# A helical minibinder against a Streptomyces ATPase-like domain

The target was a histidine kinase/HSP90-like ATPase domain-containing protein from Streptomyces, possibly just one domain of it.

Target sequence: MTFAPLALPPPPAALTLERRLTIRSLLPPRDAQAARIQALTCMATFGWPDPLGLAVATVDHLVRNASQFGRCADKEIGLRIARTEADDLLIDVTDHNPEFPSFEQAAAGFLGKGLWRIAQYGGVVSWHPHECGLGKTVRAVLRGDRS

The site ran along a helical face bearing R30, Q33, A34, R36, I37, Q38, L40, T41, A44 and T45. It was flanked by R24, on a strand, and by a loop running from W48 to L52. The starting binder had 92 residues and met this surface with its first two helices.

Starting sequence: NRAFRILALLIKLIIEFADDSDDDDDDDEDLQAFLRHLKSVIVLFLSSFSDKLTDEEKEELESIAEEIDKVIGDRSKAVKFLRRVYKRFKKQ

All structures and binding effects described here were computed, not measured, and may be mistaken.

## 1. D24->S and D28->K

The first mutant replaced two binder aspartates, D24 in a loop and D28 in the second helix. Neither had a steady contact with the target. It scored level with the starting design, which remained the running best. The new side chains found no lasting partners either, probably explaining why even a charge reversal mattered little.

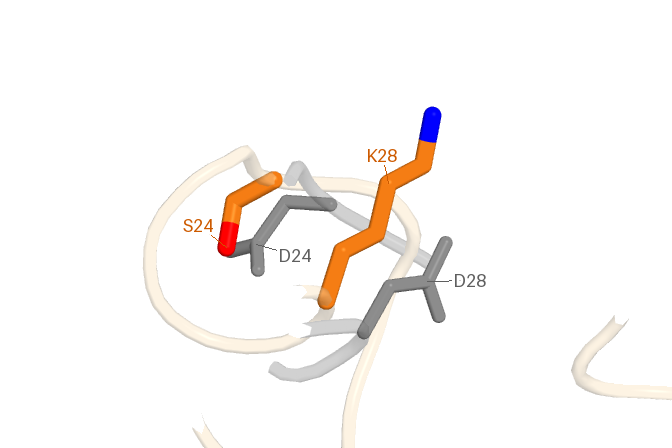
Binder changes D24->S and D28->K, with old side chains gray and new ones orange; target residues, blue in close-ups, are too distant to appear here. In every panel, a dashed line is a polar contact in that particular model; the text follows the consensus of the predictions, so the two can differ.

## 2. D30->S and F34->D

In the binder's second helix, D30 formed a salt bridge with target R30, while F34 rested against target A34 and I37. With both replaced, the mutant scored far below the running best. It could not be placed reliably on the target. Putting a carboxylate against a nonpolar patch was a plausible cause, although the lost salt bridge may have contributed.

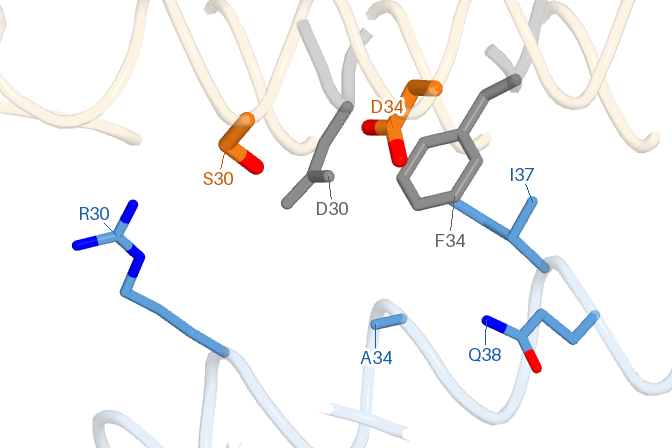
Binder changes D30->S and F34->D beside target R30, A34, I37 and Q38.

## 3. I6->W and V41->H

This mutant enlarged one residue on each binder helix. I6, on the first, only grazed target L40, A44 and L52, and V41, on the second, sat against target T41 and A44. The pair scored far below the running best. No dependable binding arrangement emerged. Either ring may have been too bulky for the space between the proteins.

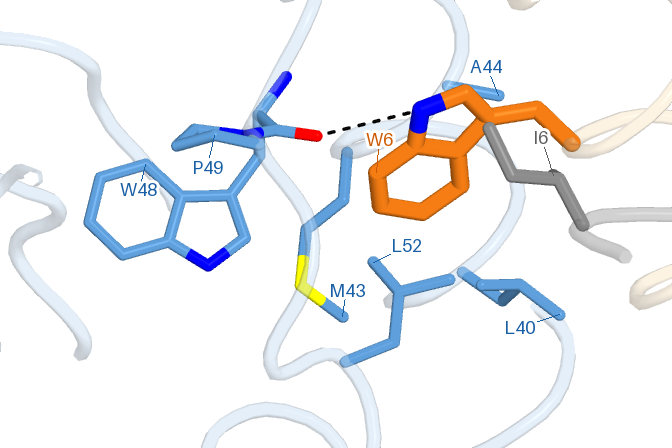
Binder change I6->W near target L40, M43, A44, W48, P49 and L52.

## 4. L44->S

Binder L44, in the second helix, lay against target T45 and was exchanged for a small, polar serine. The mutant scored above the starting design and became the running best. S44 made only marginal contact with T45. Elsewhere, binder E16 lost a backbone hydrogen bond to target Q33, and binder D20 lost its packing against that residue. These losses did not explain the gain, but the leucine was evidently dispensable.

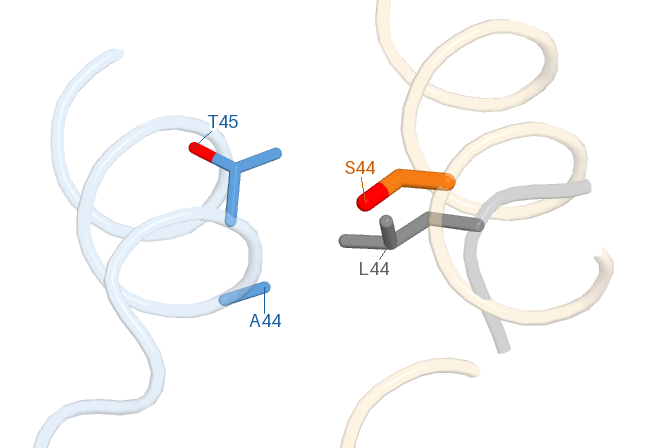
Binder change L44->S next to target A44 and T45.

## 5. F17->Q and D20->W

In the binder's first helix, F17 leaned on target R30 and D20 formed a hydrogen bond with target Q33. The changes removed a ring from the first position and put one at the second. This scored far below the running best, and its placement was uncertain. Loss of the aromatic packing, loss of the hydrogen bond or the bulk of tryptophan could each have been responsible.

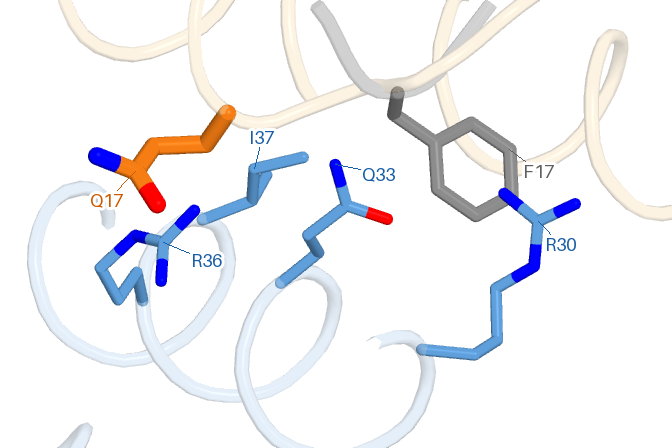
Binder change F17->Q, laid onto the earlier design's pose, with target R30, Q33, R36 and I37.

## 6. F45->L

Binder F45, in the second helix, covered target A44 in the running best. Leucine kept the position hydrophobic but made it smaller. The mutant scored far below the running best. L45 had no consistent target contact, suggesting that the reach of the phenyl ring was needed to meet a side chain as short as alanine.

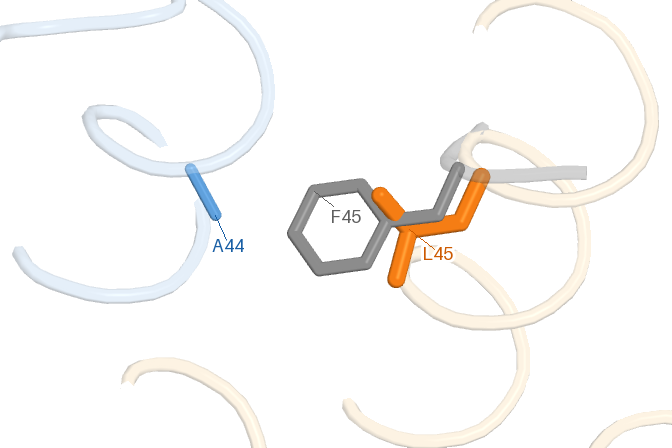
Binder change F45->L opposite target A44.

## 7. F17->T

Here binder F17, the ring against target R30, was changed alone to threonine. The result scored far below the running best. T17 lay against target Q33 instead, and the binder shifted. Its H37 gained contact with target Q38, but its R2 lost both a hydrogen bond to the backbone of target W48 and a salt bridge to target D50. Binder D20 also lost its hydrogen bond to Q33. A large residue at position 17 apparently helped hold the whole helix in register.

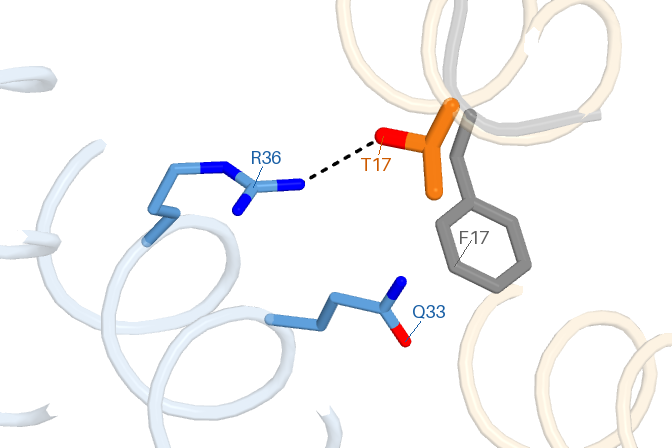
Binder change F17->T, with the old binder laid onto the new pose, near target Q33 and R36.

## 8. F17->W

The same phenylalanine, still resting on target R30, was next exchanged for tryptophan. Scoring above the running best, this change was carried forward alongside S44. W17 contacted target R30, A34 and I37 and made a backbone hydrogen bond with R30, while binder S21 gained its own hydrogen bond to R30. The indole probably suited this spot because it offered a broader nonpolar face together with a hydrogen-bond donor.

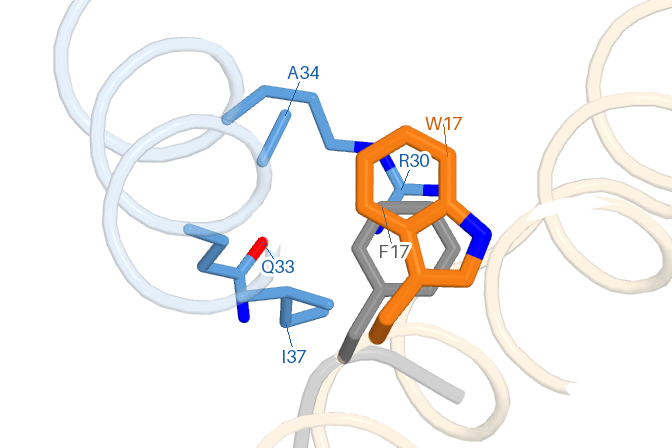
Binder change F17->W among target R30, Q33, A34 and I37.

## 9. S44->Y

Binder S44, which only brushed target T45, was replaced by tyrosine. The mutant scored about the same as the running best, so serine stayed. Y44 lay against T45 and hydrogen-bonded to its backbone, and binder D26 gained a salt bridge to target R24. However, binder F45 lost contact with target A44, which may have cancelled the gains.

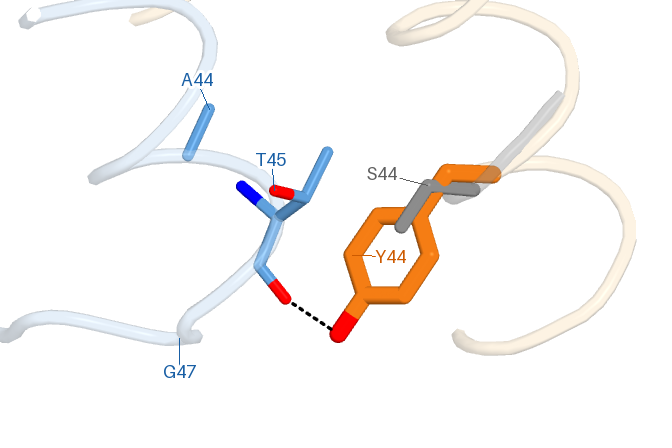
Binder change S44->Y near target A44, T45 and G47.

## 10. S21->T and V41->W

The binder's loop residue S21 was hydrogen-bonded to target R30, and its V41 fitted against target T41 and A44. Enlarging both gave a mutant that scored far below the running best. Its position on the target was unresolved. As in the third mutant, a ring at position 41 may have crowded the target helix, but that position was never changed alone.

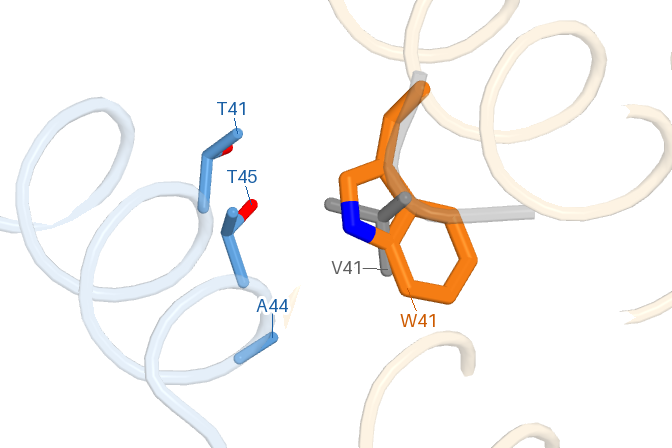
Binder change V41->W facing target T41, A44 and T45.

## 11. F34->L and S44->Q

Both changes lay in the binder's second helix, where F34 contacted target A34 and I37, and S44 skimmed target T45. Together they scored far below the running best, with no trustworthy model of the complex. Because position 44 had accommodated leucine, serine and tyrosine, loss of the F34 ring seemed the likelier cause, though glutamine could not be excluded.

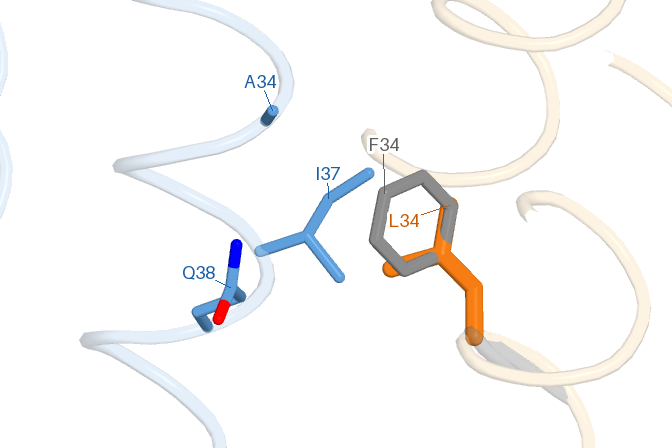
Binder change F34->L, laid onto the earlier design's pose, with target A34, I37 and Q38.

## 12. L10->W

Binder L10, in the first helix, nestled against target I37 and L40. With tryptophan there, the design scored far below the running best. It had no well-defined place on the target. This hydrophobic patch was probably already well filled by leucine, leaving little room for a rigid double ring.

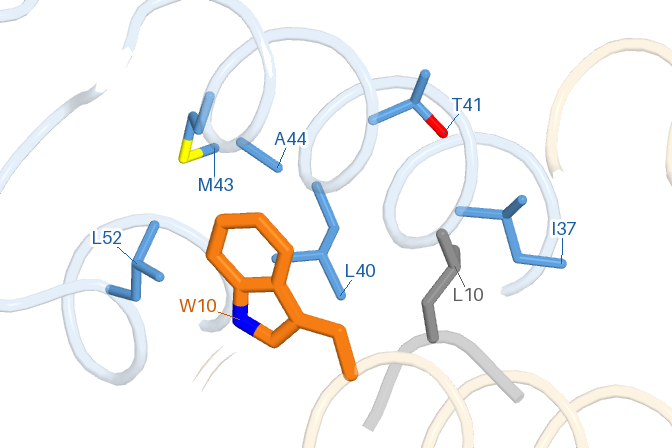
Binder change L10->W, laid onto the earlier design's pose, among target I37, L40, T41, M43, A44 and L52.

## 13. D30->E

In the running best, D30 of the binder's second helix now formed its salt bridge with target R24. Glutamate preserved the charge and added one methylene group. The mutant scored on a par with the running best and was not kept. E30 lacked the salt bridge and lightly touched target Q38, suggesting that this ion pair contributed little.

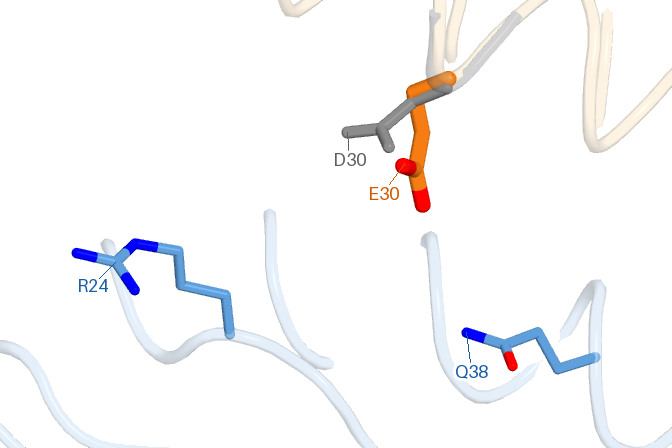
Binder change D30->E with target R24 and Q38.

## 14. L13->Q and I14->N

Two neighbours in the binder's first helix became polar amides. L13 had contacted target R36 and I37, and I14 had also met I37. The mutant scored far below the running best, and no reliable binding geometry was found. Amides are costly to bury without hydrogen-bond partners, so either or both probably made poor cover for I37.

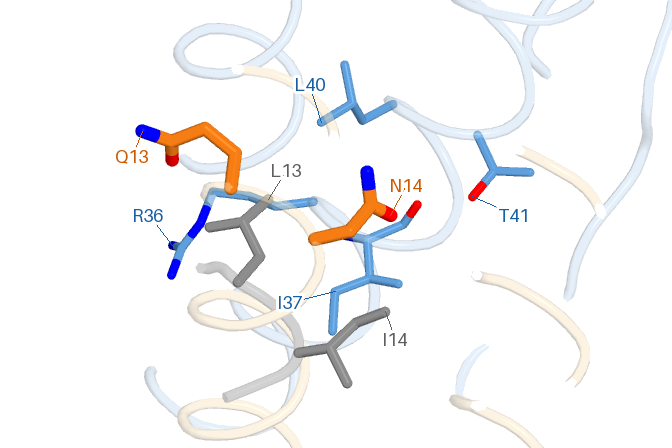
Binder changes L13->Q and I14->N, laid onto the earlier design's pose, near target R36, I37, L40 and T41.

## 15. E16->R

Binder E16, in the first helix, had only glancing contacts with target Q33 and R36. Reversing its charge produced a mutant that scored far below the running best. The complex could not be modelled with confidence. Such light contacts did not account for so large a fall, although repulsion between the new arginine and target R36 was a reasonable guess.

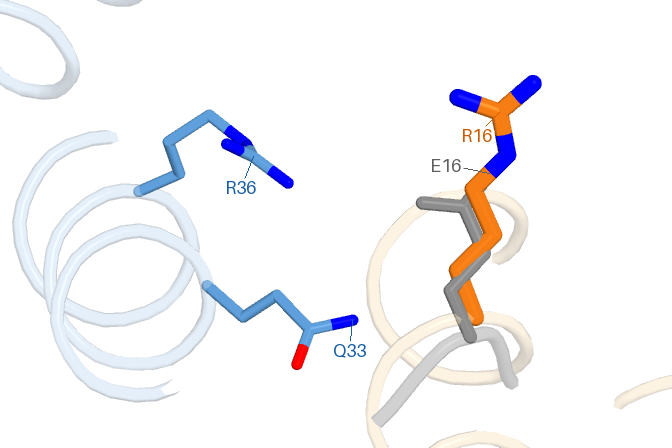
Binder change E16->R, laid onto the earlier design's pose, beside target Q33 and R36.

## 16. L9->R and H37->N

Binder L9, in the first helix, touched target L40, and binder H37, in the second, touched target T41. This mutant scored far above the running best and replaced it, so both changes were carried forward.

R9 kept the contact with L40 and reached target L52. N37 stayed against T41 and formed hydrogen bonds with target Q38 and T41. Binder I6, L13 and D26 gained packing against target P51, L40 and R24, respectively, while the salt bridge from binder R2 to target D50 and the hydrogen bond from binder S21 to target R30 disappeared. Arginine's long aliphatic stem may have extended the nonpolar contact, and the compact amide may have matched the polar pair better than histidine. Neither change was tested alone.

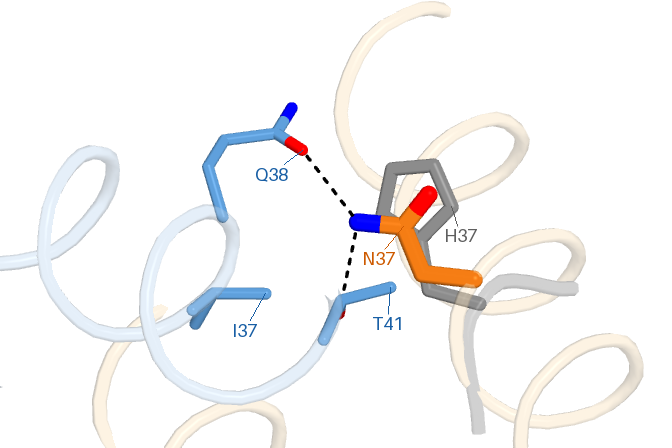
Binder change H37->N beside target I37, Q38 and T41.

## 17. W17->Y and D26->W

Binder W17 now lay against target R30, Q33 and I37 and retained its backbone hydrogen bond with R30. Binder D26, in the second helix, rested on target R24. The double mutant scored far below the running best and lacked a credible bound position. Tyrosine may have failed to reproduce the indole's fit, or tryptophan may have been a poor substitute for a small acid beside R24.

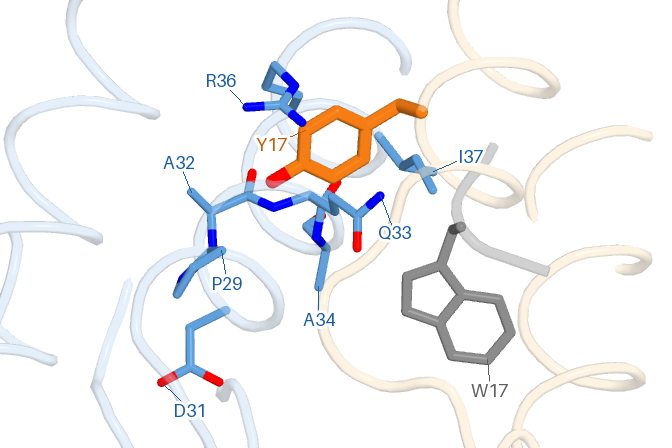
Binder change W17->Y, laid onto the earlier design's pose, with target residues including Q33, A34, R36 and I37.

## 18. S21->N

Binder S21, in the loop, by now had only a faint contact with target R30. Its asparagine mutant scored far below the running best. N21 hydrogen-bonded to target Q33, and binder D20 gained packing on that residue. Binder D26 added a backbone hydrogen bond with target R24, and binder D30 a salt bridge with target R30. However, binder W17 and N37 lost their hydrogen bonds to target R30 and T41, respectively. Those two bonds may have been worth more than the additions.

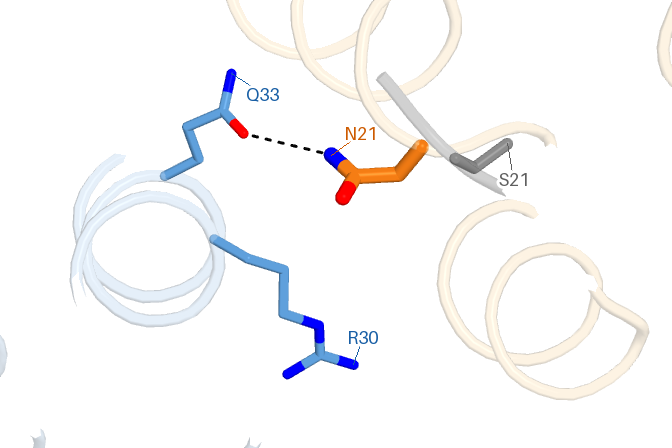
Binder change S21->N near target R30 and Q33.

## The final design and what the target favored

The best design overall was the sixteenth mutant, carrying L9->R, F17->W, H37->N and L44->S. It scored far above the starting design, and its interface was predicted with confidence.

Final sequence: NRAFRILARLIKLIIEWADDSDDDDDDDEDLQAFLRNLKSVIVSFLSSFSDKLTDEEKEELESIAEEIDKVIGDRSKAVKFLRRVYKRFKKQ

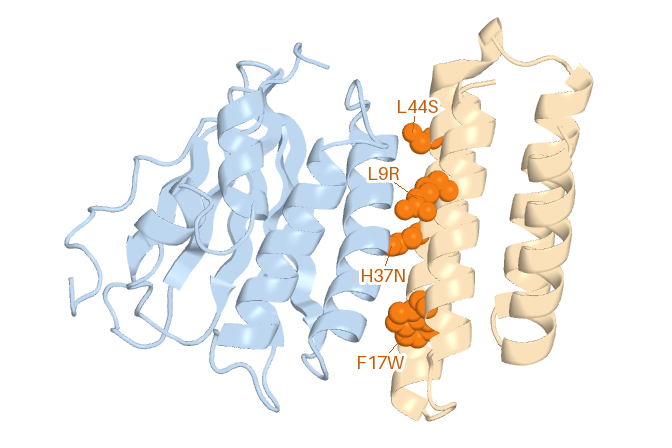
The final complex, with the target pale blue, the binder pale orange and side chains that differ from the start as orange spheres.

The predictions favored a closely fitted hydrophobic core over target A34, I37, L40 and A44. The binder supplied it through aliphatic L10, L13, I14 and V41 and aromatic F34 and F45. Single changes supported leucine at position 10 and phenylalanine at 45, whereas evidence for the others came from paired changes. At binder position 17, beside target R30, tryptophan was preferred over phenylalanine, and phenylalanine over threonine.

Around this core, the predictions favored binder R9 reaching toward target L52 together with binder N37 hydrogen-bonding to target Q38 and T41. Serine or tyrosine served at binder position 44, and positions 24, 28 and 30 tolerated serine, lysine and glutamate, respectively. For predicted binding, the changes to avoid were extra bulk at position 10 and probably 41, smaller or polar residues in the core, arginine at 16 near target R36, and asparagine at 21.